User: The target is the DnaA ATPase domain-containing protein from Treponema sp., and the binder is a 64-residue minibinder.
Target sequence: MPKSKQKKFRNNKFCKDFTFDSFITCEANKFVVTMPVEIARNPGKFYNPFLIYGESGVGKTYLAQAIGNYICANSKEFKVCYISSHSFNNEFADYTKDEKVDFLKSKYENLDVLILDDLQFLQEDEKFQETLYEILSKLKEKHAQIICTSTTTVSNLSLNLIKFFRDGFCIELLPSPLIENSKNK
Starting binder sequence: MSRRERRAMGRAQARVLERMIDQNRALIEQTIERSPPGDPEAIEKIRHHTRMIRLLRRDVAELQ

In silico complex, binder last:
Amino acid sequence: MPKSKQKKFRNNKFCKDFTFDSFITCEANKFVVTMPVEIARNPGKFYNPFLIYGESGVGKTYLAQAIGNYICANSKEFKVCYISSHSFNNEFADYTKDEKVDFLKSKYENLDVLILDDLQFLQEDEKFQETLYEILSKLKEKHAQIICTSTTTVSNLSLNLIKFFRDGFCIELLPSPLIENSKNK
Amino acid sequence: MSRRERRAMGRAQARVLERMIDQNRALIEQTIERSPPGDPEAIEKIRHHTRMIRLLRRDVAELQ
Repeated sequence: MPKSKQKKFRNNKFCKDFTFDSFITCEANKFVVTMPVEIARNPGKFYNPFLIYGESGVGKTYLAQAIGNYICANSKEFKVCYISSHSFNNEFADYTKDEKVDFLKSKYENLDVLILDDLQFLQEDEKFQETLYEILSKLKEKHAQIICTSTTTVSNLSLNLIKFFRDGFCIELLPSPLIENSKNK
Repeated sequence: MSRRERRAMGRAQARVLERMIDQNRALIEQTIERSPPGDPEAIEKIRHHTRMIRLLRRDVAELQ
């Protein structure tokens, strides 16, 4: 049986409920979605790579997945992948053990959108970070949109990766007070 | 939320938006530096970032 072709362009790690409409109701961040919406409408074109920065729990993954969900809904042929840094570390280790790192690179370099979550958890191994840099650089050259999230400083990143993100665009998400939950505080 | 807390949140949001404005300006400067004069792709990028700065300034004004 051939095929695959009608392969889904989004892996099953996405939450379909993560949308811009539901994110905007957070009063602390209601104006910061201007850039994410623009990226979702024009992936890879003007703001690449795109880094969402902020404390744990402020909605970084939510916003990154909202961009991905928008793109999947409006561009059926885009290959969109979400992966956490923990999962990417594990996948790199598995491919390295099997001496198949080139296949790993080909898998990721074929994407139109890569969402790599929680950069603070990327392992510090030099060969790992060089391979990731090569993947991200190839994606940028072909105008594939790269979206990443991070909680704090990225001291775990190599100099090349730091420079790679400095050439892109970064937004900060602020903590949201829980107005509905905290009348008695 | 108190009125003071709402104003502090608005100022924090404005600072985030101002950084986005600054990043758009930096992208304009980078485009000018790296492109030959009159390059149509560079002109498109500069127009886009200029439009985004205008939209972000409206957002900042709404916070005040």
Every structure and every effect on binding discussed here is computed, taken from a prediction model's scoring of the interface; none of it is measured.
The starting design is the first reference. Take M9Q, on the binder's first helix: is that candidate worth pursuing for binding?

Expert: No, it is predicted to bind far worse, so the reference stays as it is. In the reference, the binder's M9 rests against A28 and P177 of the target, a small nonpolar patch. With Q9 the model no longer settles on a reliable placement for the binder, so there are no new contacts to read. A likely reason is polarity: glutamine gives a nonpolar patch less to hold than methionine does.

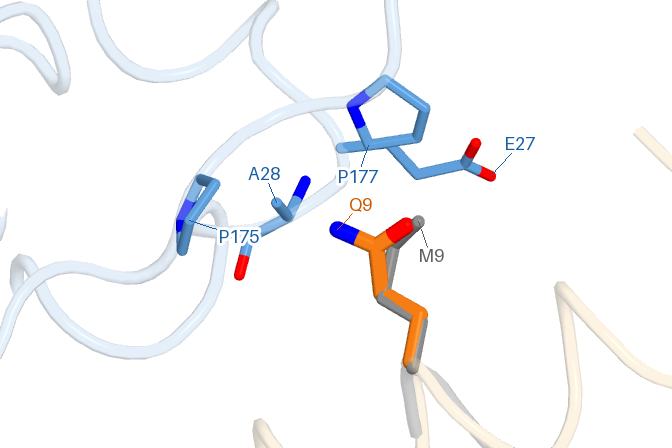
M9Q in close-up, with the old side chain gray, the new one orange and the target's E27, A28, P175 and P177 blue; the candidate is laid onto the reference's pose. In every panel, a dashed line is a polar contact in that particular model; a bond that most other predictions lack is treated as absent in the text.

User: Next, four replacements at once: Q13R and Q23K on the first helix, E62S and L63F on the second. Does this set leave binding unchanged?

Expert: No, predicted binding goes down, and by a lot. The reference is kept. Its Q13 side chain hydrogen-bonds to the backbone of the target's E27 and A28, and its Q23 side chain does the same with the backbone of C170 while lying against F169. At the far end of the second helix, E62 and L63 both lean on the target's F31. The candidate has no dependable pose, so none of these contacts can be followed into it. Two neutral amides become positively charged side chains here, which may not suit those backbone contacts, but with four changes made together the blame can't be assigned to any one.

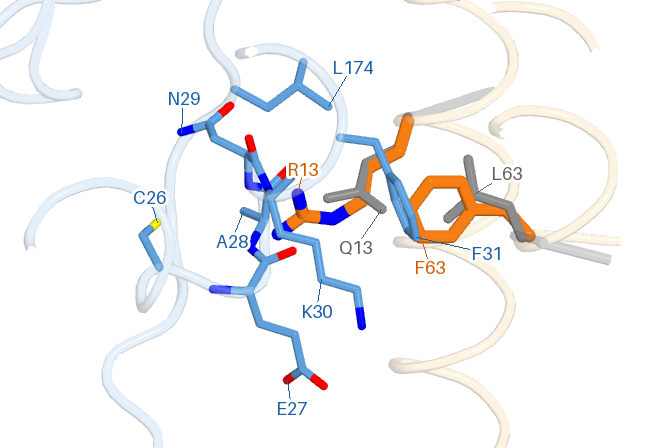
Q13R and L63F from the four-part candidate, laid onto the reference's pose, with the target's C26, E27, A28, N29, K30, F31 and L174.

User: What is the expected affinity change for the L17I candidate, a single replacement on the first helix?

Expert: A large decrease, so the reference is unchanged. The binder's L17 sits against F31 of the target. Isoleucine is just as greasy and about the same size, yet the model finds no trustworthy placement once it is there. Since polarity and size hardly differ, the shape of the side chain is the likelier cause, though without a settled pose that remains a guess.

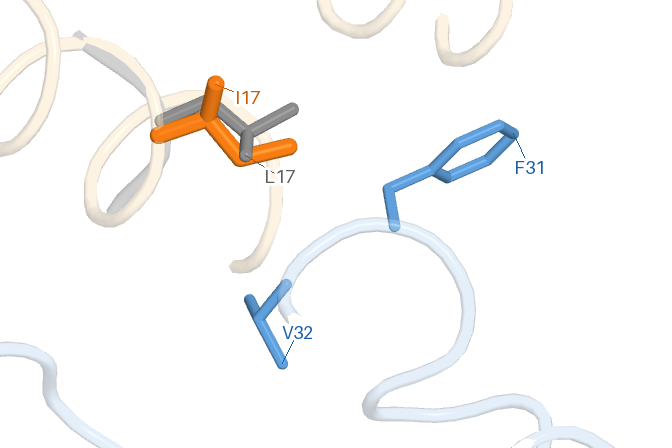
L17I laid onto the reference's pose, with the target's F31 and V32.

User: The same kind of swap can be made near the end of the second helix. If the binder carried L63I, would its binding to the target get stronger?

Expert: No, binding is predicted to stay about the same, and the reference isn't replaced. L63 touches the target's F31, and I63 touches it too. The one other difference is that the binder's M52 now also reaches T34. Either side chain offers F31 a nonpolar surface of similar size, which probably explains the tie. The contrast with L17 is useful: both leucines meet F31, but only position 63 accepts isoleucine in these predictions.

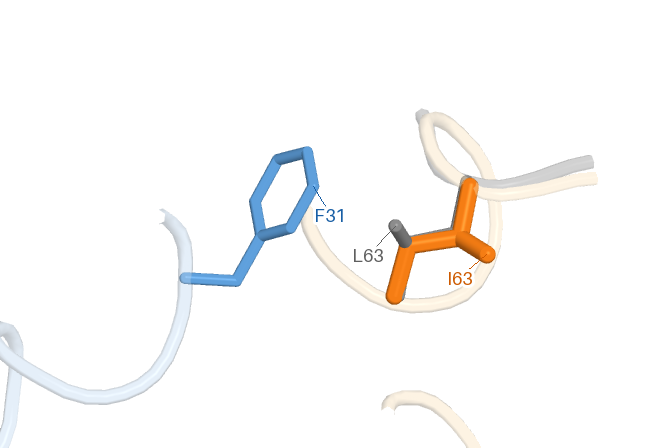
L63I beside the target's F31.

User: Now four replacements on the second helix: K45F, H48E, L56F and L63M. Is this candidate worth pursuing for binding?

Expert: No, it is predicted to bind far worse, and the reference stands. There, the binder's K45 lies along the target's F46. H48 has the richest set of contacts of the four: it sits among E38, F46 and Y47 and hydrogen-bonds to Y47. L56 only grazes T34 and M35, and L63 meets F31. The candidate's pose is not reliable enough to show what replaces them. H48E looks the most suspect, because it brings a negative charge close to the target's E38, which is also negative. No candidate tests it alone, so that is only an inference.

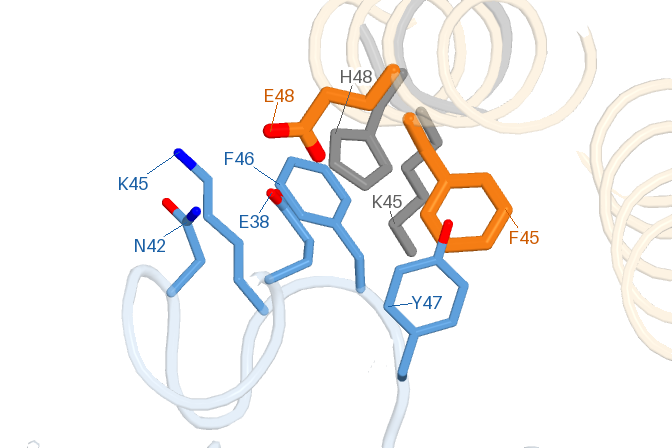
H48E and K45F laid onto the reference's pose, with the target's E38, N42, K45, F46 and Y47.

User: R34E reverses a charge at the end of the first helix. Does it leave binding unchanged?

Expert: No, predicted binding goes up, and R34E becomes part of the reference. The contacts don't explain why. R34 makes only slight contact with the target's D167, and E34 has no steady contact at all; on charge alone, arginine would seem the better neighbor for an aspartate. Elsewhere the exchange is mixed. The binder's M9 gains E27 and its Q13 gains F31, while M1 and M9 both leave P177 and E62 leaves F31.

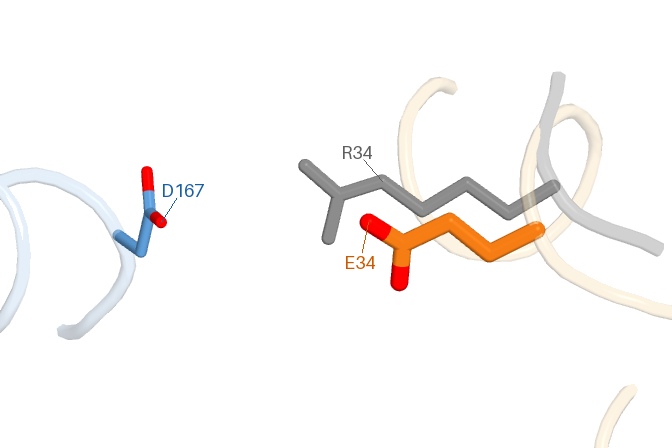
R34E near the target's D167.

User: With R34E in place, M9 now rests against E27 and A28. What is the expected affinity change if M9Q is tried again on this reference?

Expert: A decrease, plain but not as severe as the first time, so M9 stays. This time the pose can be read. Q9 has only glancing contact with the target's A28, L174, P175 and P177. The second helix picks up some contacts, with L56 reaching T34, D59 hydrogen-bonding to T34 and E62 returning to F31. Against that, the binder's A12 loses L174 and its Q13 loses F31. Two different references now give the same verdict, which strengthens the inference that position 9 wants a nonpolar side chain.

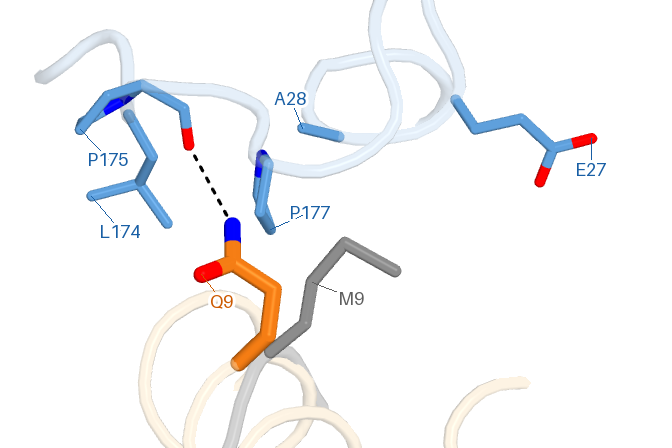
M9Q on the R34E reference, with the target's E27, A28, L174, P175 and P177.

User: N24, in the middle of the first helix, hydrogen-bonds to the target's Y47 and lies against it. If the binder carried N24Q, which keeps the amide but lengthens the side chain, would its binding get stronger?

Expert: No, it is predicted to weaken, and by a wide margin. The reference keeps N24. What is striking is that Q24 still hydrogen-bonds to Y47 and still lies against it, so the local contact survives. The binder as a whole moves, though. L27 gains F169, while A12 loses L174, Q13 loses F31 and M20 loses V32. The extra length may be what pushes the helix out of place, and a contact kept at one residue doesn't make up for that.

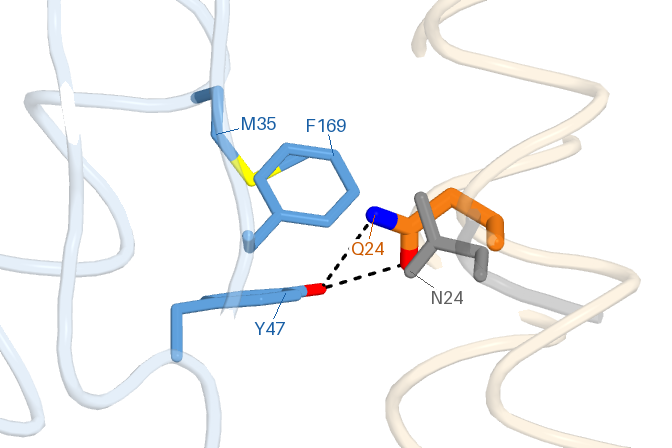
N24Q beside the target's M35, Y47 and F169.

User: L55 is on the second helix and has no steady contact with the target. Is L55A worth pursuing for binding?

Expert: No, it is predicted to bind far worse, and L55 is retained. A55 lightly touches the target's Y53 and E172, but the pose shifts and the binder loses contacts elsewhere: A12 with L174, Q13 with F31, and H48 with E38. A leucine that doesn't face the target may be helping to hold the binder's two helices together, and alanine is much smaller. That is an inference, but the lesson is general: a residue can matter to binding without touching the partner.

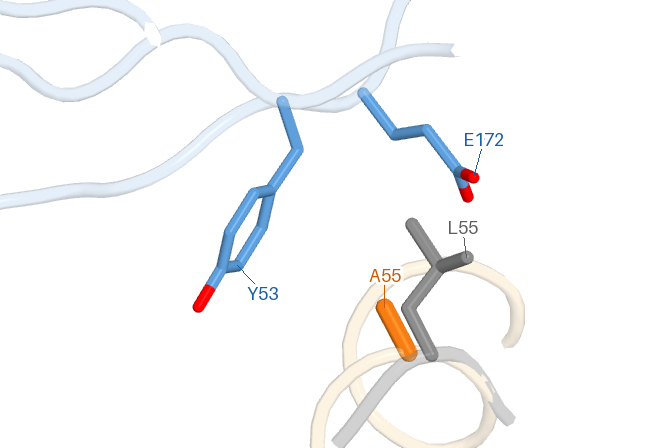
L55A with the target's Y53 and E172, the old binder laid onto the candidate's pose.

User: A12 is a small residue on the first helix that sits against the target's L174. Does A12I leave binding unchanged?

Expert: No, predicted binding goes down sharply, and A12 stays. More nonpolar surface might seem welcome next to a leucine, but the model can't place this candidate with any confidence. Isoleucine is much bulkier than alanine, so lack of room is the probable reason.

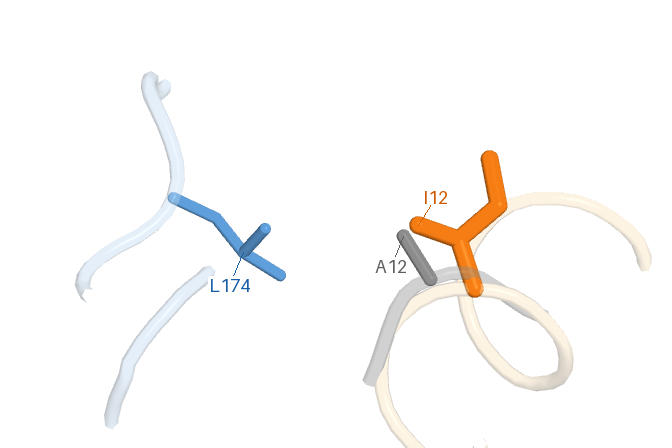
A12I laid onto the reference's pose, with the target's L174.

User: One residue along is Q13, which hydrogen-bonds to the backbone of the target's E27 and A28 and also touches F31. What is the expected affinity change for Q13Y?

Expert: A large decrease, leaving the reference as it was. Tyrosine could in principle stack with F31, but no reliable pose emerges to show whether it does. It is bulkier than glutamine and lacks the amide group, so the backbone hydrogen bonds may be lost, the space may be too tight, or both.

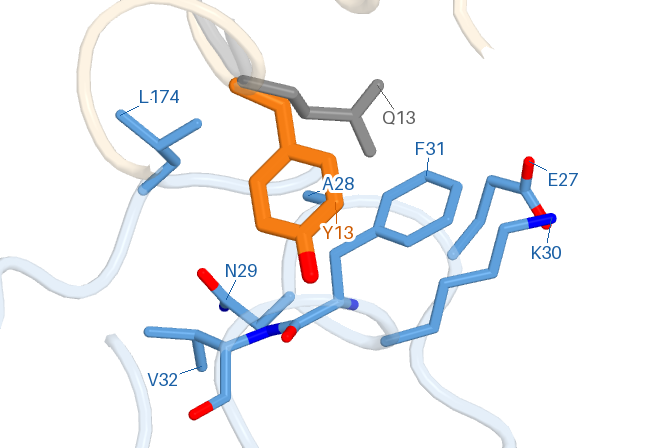
Q13Y laid onto the reference's pose, with the target's E27, A28, N29, K30, F31, V32 and L174.

User: Back to position 24, this time with a shorter side chain. If the binder carried N24S, would its binding to the target get stronger?

Expert: Yes, it is predicted to get stronger, and the reference now carries S24 along with E34. The gain comes despite an apparent loss: the hydrogen bond to the target's Y47 and the contact with its ring both go, leaving S24 with slight contact to M35 and F169. The binder's L27 does gain F169, but it gained the same contact in the much weaker N24Q candidate, so that can't be the whole story. The contacts leave this result largely unexplained.

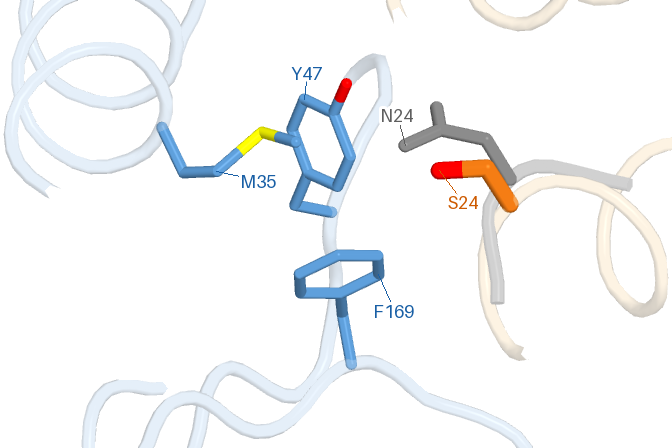
N24S beside the target's M35, Y47 and F169.

User: Four replacements on that reference: M20N, S24Q and Q30R on the first helix, and D59F on the second. Is this candidate worth pursuing for binding?

Expert: Yes, it is predicted to bind better, and all four are carried forward. M20 had lain against the target's V32, M35, F169 and I171; N20 keeps M35 and F169 and adds a side-chain hydrogen bond to the backbone of C170. Q24 restores the hydrogen bond to Y47 and touches both Y47 and F169. Q30 had hardly met D167, whereas R30 forms a salt bridge with it and hydrogen-bonds to its backbone, as opposite charges would allow. F59 stays against F31, now ring to ring in place of an acid. There are costs as well: A12 loses L174, Q13 loses its hydrogen bond to the backbone of A28, and E44 loses F46. The gain belongs to the set, since no candidate separates the four. Glutamine at 24 did badly when it was the only change to an earlier reference, so its effect appears to depend on its surroundings.

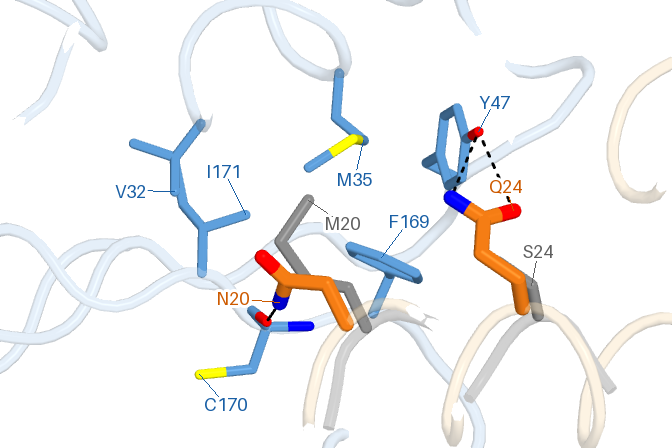
M20N and S24Q from the four-part candidate, with the target's V32, M35, Y47, F169, C170 and I171.

User: E62, late in the second helix, has slight contact with the target's F31. Does E62N leave binding unchanged?

Expert: Yes, it is predicted to be about unchanged, so the reference keeps E62. N62 has no steady contact with the target, while the binder's Q13 regains its hydrogen bond to the backbone of A28. So little contact was at stake at position 62 that a near tie is reasonable.

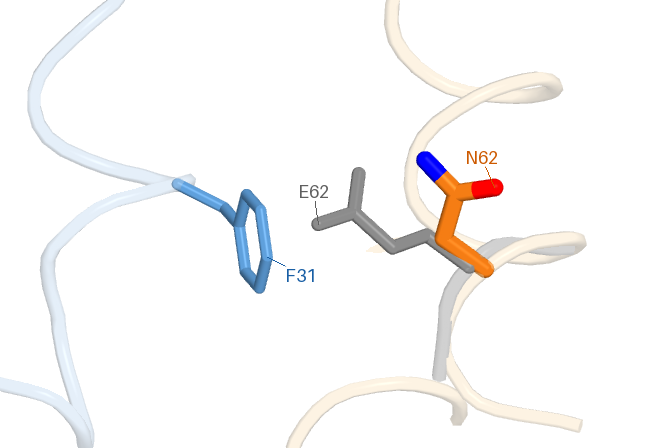
E62N near the target's F31.

User: L27, on the first helix, lies against the target's Y47 and F169. What is the expected affinity change for L27M?

Expert: None to speak of, and the reference stays put. M27 keeps F169 and trades Y47 for G168. Both side chains are nonpolar and similar in size, which probably lets one stand in for the other.

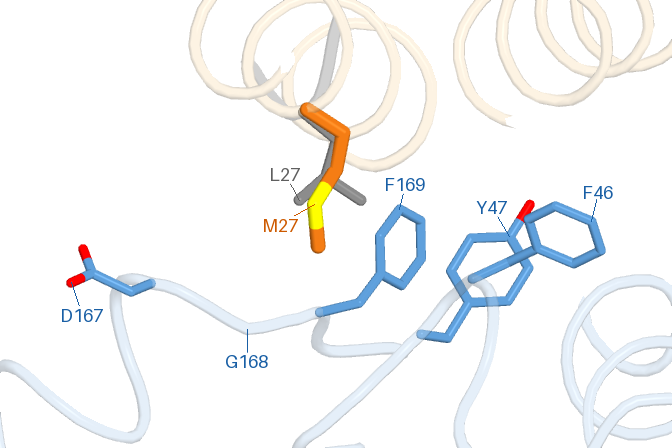
L27M with the target's F46, Y47, D167, G168 and F169.

User: E44 on the binder's second helix forms a salt bridge with K45 of the target. If the binder carried E44A, would its binding get stronger?

Expert: No, binding is predicted to stay about the same, and E44 is kept. The salt bridge disappears, leaving A44 with a faint touch on the target's F46. This charge pair seems to add little in the model, perhaps because it is easily replaced by water.

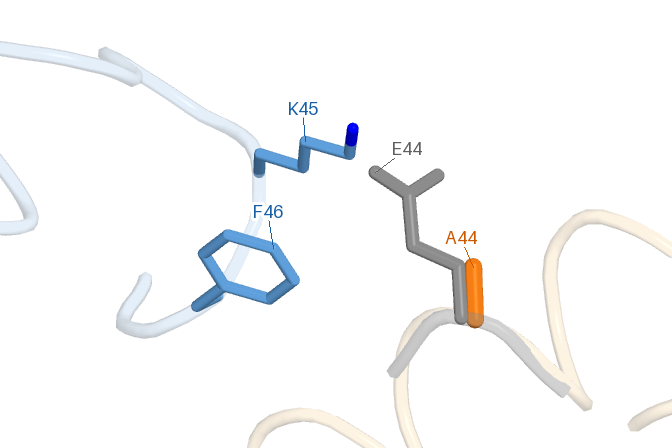
E44A with the target's K45 and F46.

User: And R4Y, near the start of the first helix, where R4 has no steady contact with the target. Is it worth pursuing for binding?

Expert: Not for binding; the prediction is about unchanged, and the reference keeps R4. Y4 finds no steady contact either, so the swap does little at the interface.

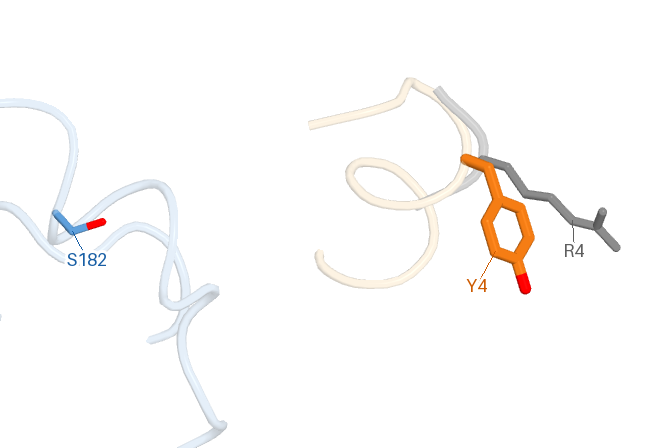
R4Y with the target's S182.

User: Which design is the overall best, then, and how does it differ from the start?

Expert: It is the reference that came out of the M20N, S24Q, Q30R and D59F candidate. Compared with the start it carries M20N, N24Q, Q30R, R34E and D59F, and it is predicted to bind far better.
Best binder sequence: MSRRERRAMGRAQARVLERNIDQQRALIERTIEESPPGDPEAIEKIRHHTRMIRLLRRFVAELQ

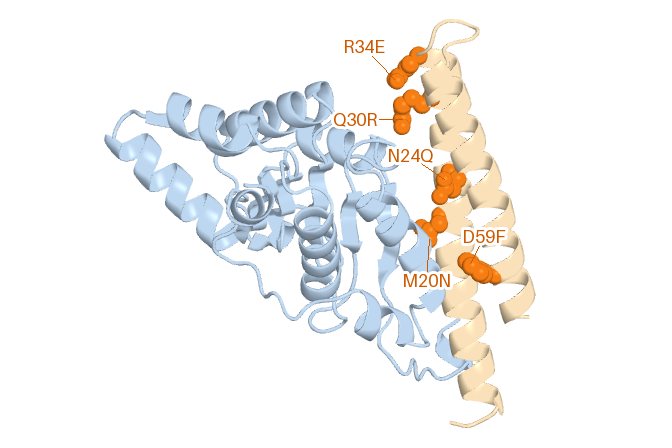
The whole complex of the best design, target pale blue and binder pale orange, with the side chains that differ from the start shown as orange spheres.

User: What does this target want from a binder?

Expert: The predictions favor a first helix that carries most of the interface and is fussy about it. Position 9 should be nonpolar, since glutamine lowers predicted binding on both references. Position 12 should stay small, as isoleucine does badly beside L174. Position 13 favors glutamine, which can reach the backbone near E27 and A28; tyrosine fails alone, and arginine fails within a set. Position 17 wants leucine against F31, not isoleucine.

Further along, the best design has side chains that hydrogen-bond to the backbone of C170, from N20 and Q23, and a positive R30 paired with D167. N20 and R30 were only tested together with other changes, so their separate worth is unknown. Position 24 depends on context: serine helps on its own, while glutamine hurts alone yet belongs to the best design. E34 is favored over arginine for reasons the contacts don't show.

On the second helix, H48 sits among E38, F46 and Y47, where an added negative charge is a doubtful choice. F31 accepts nonpolar partners at 59 and 63, with leucine and isoleucine equal at 63. L55 should stay large, even though it doesn't touch the target. Positions 4, 27, 44 and 62 tolerate the swaps tried, so they offer freedom more than gain.

The things to avoid are polar side chains against the A28 and P177 patch, extra bulk where the first helix sits close, and judging a replacement by its own contacts alone.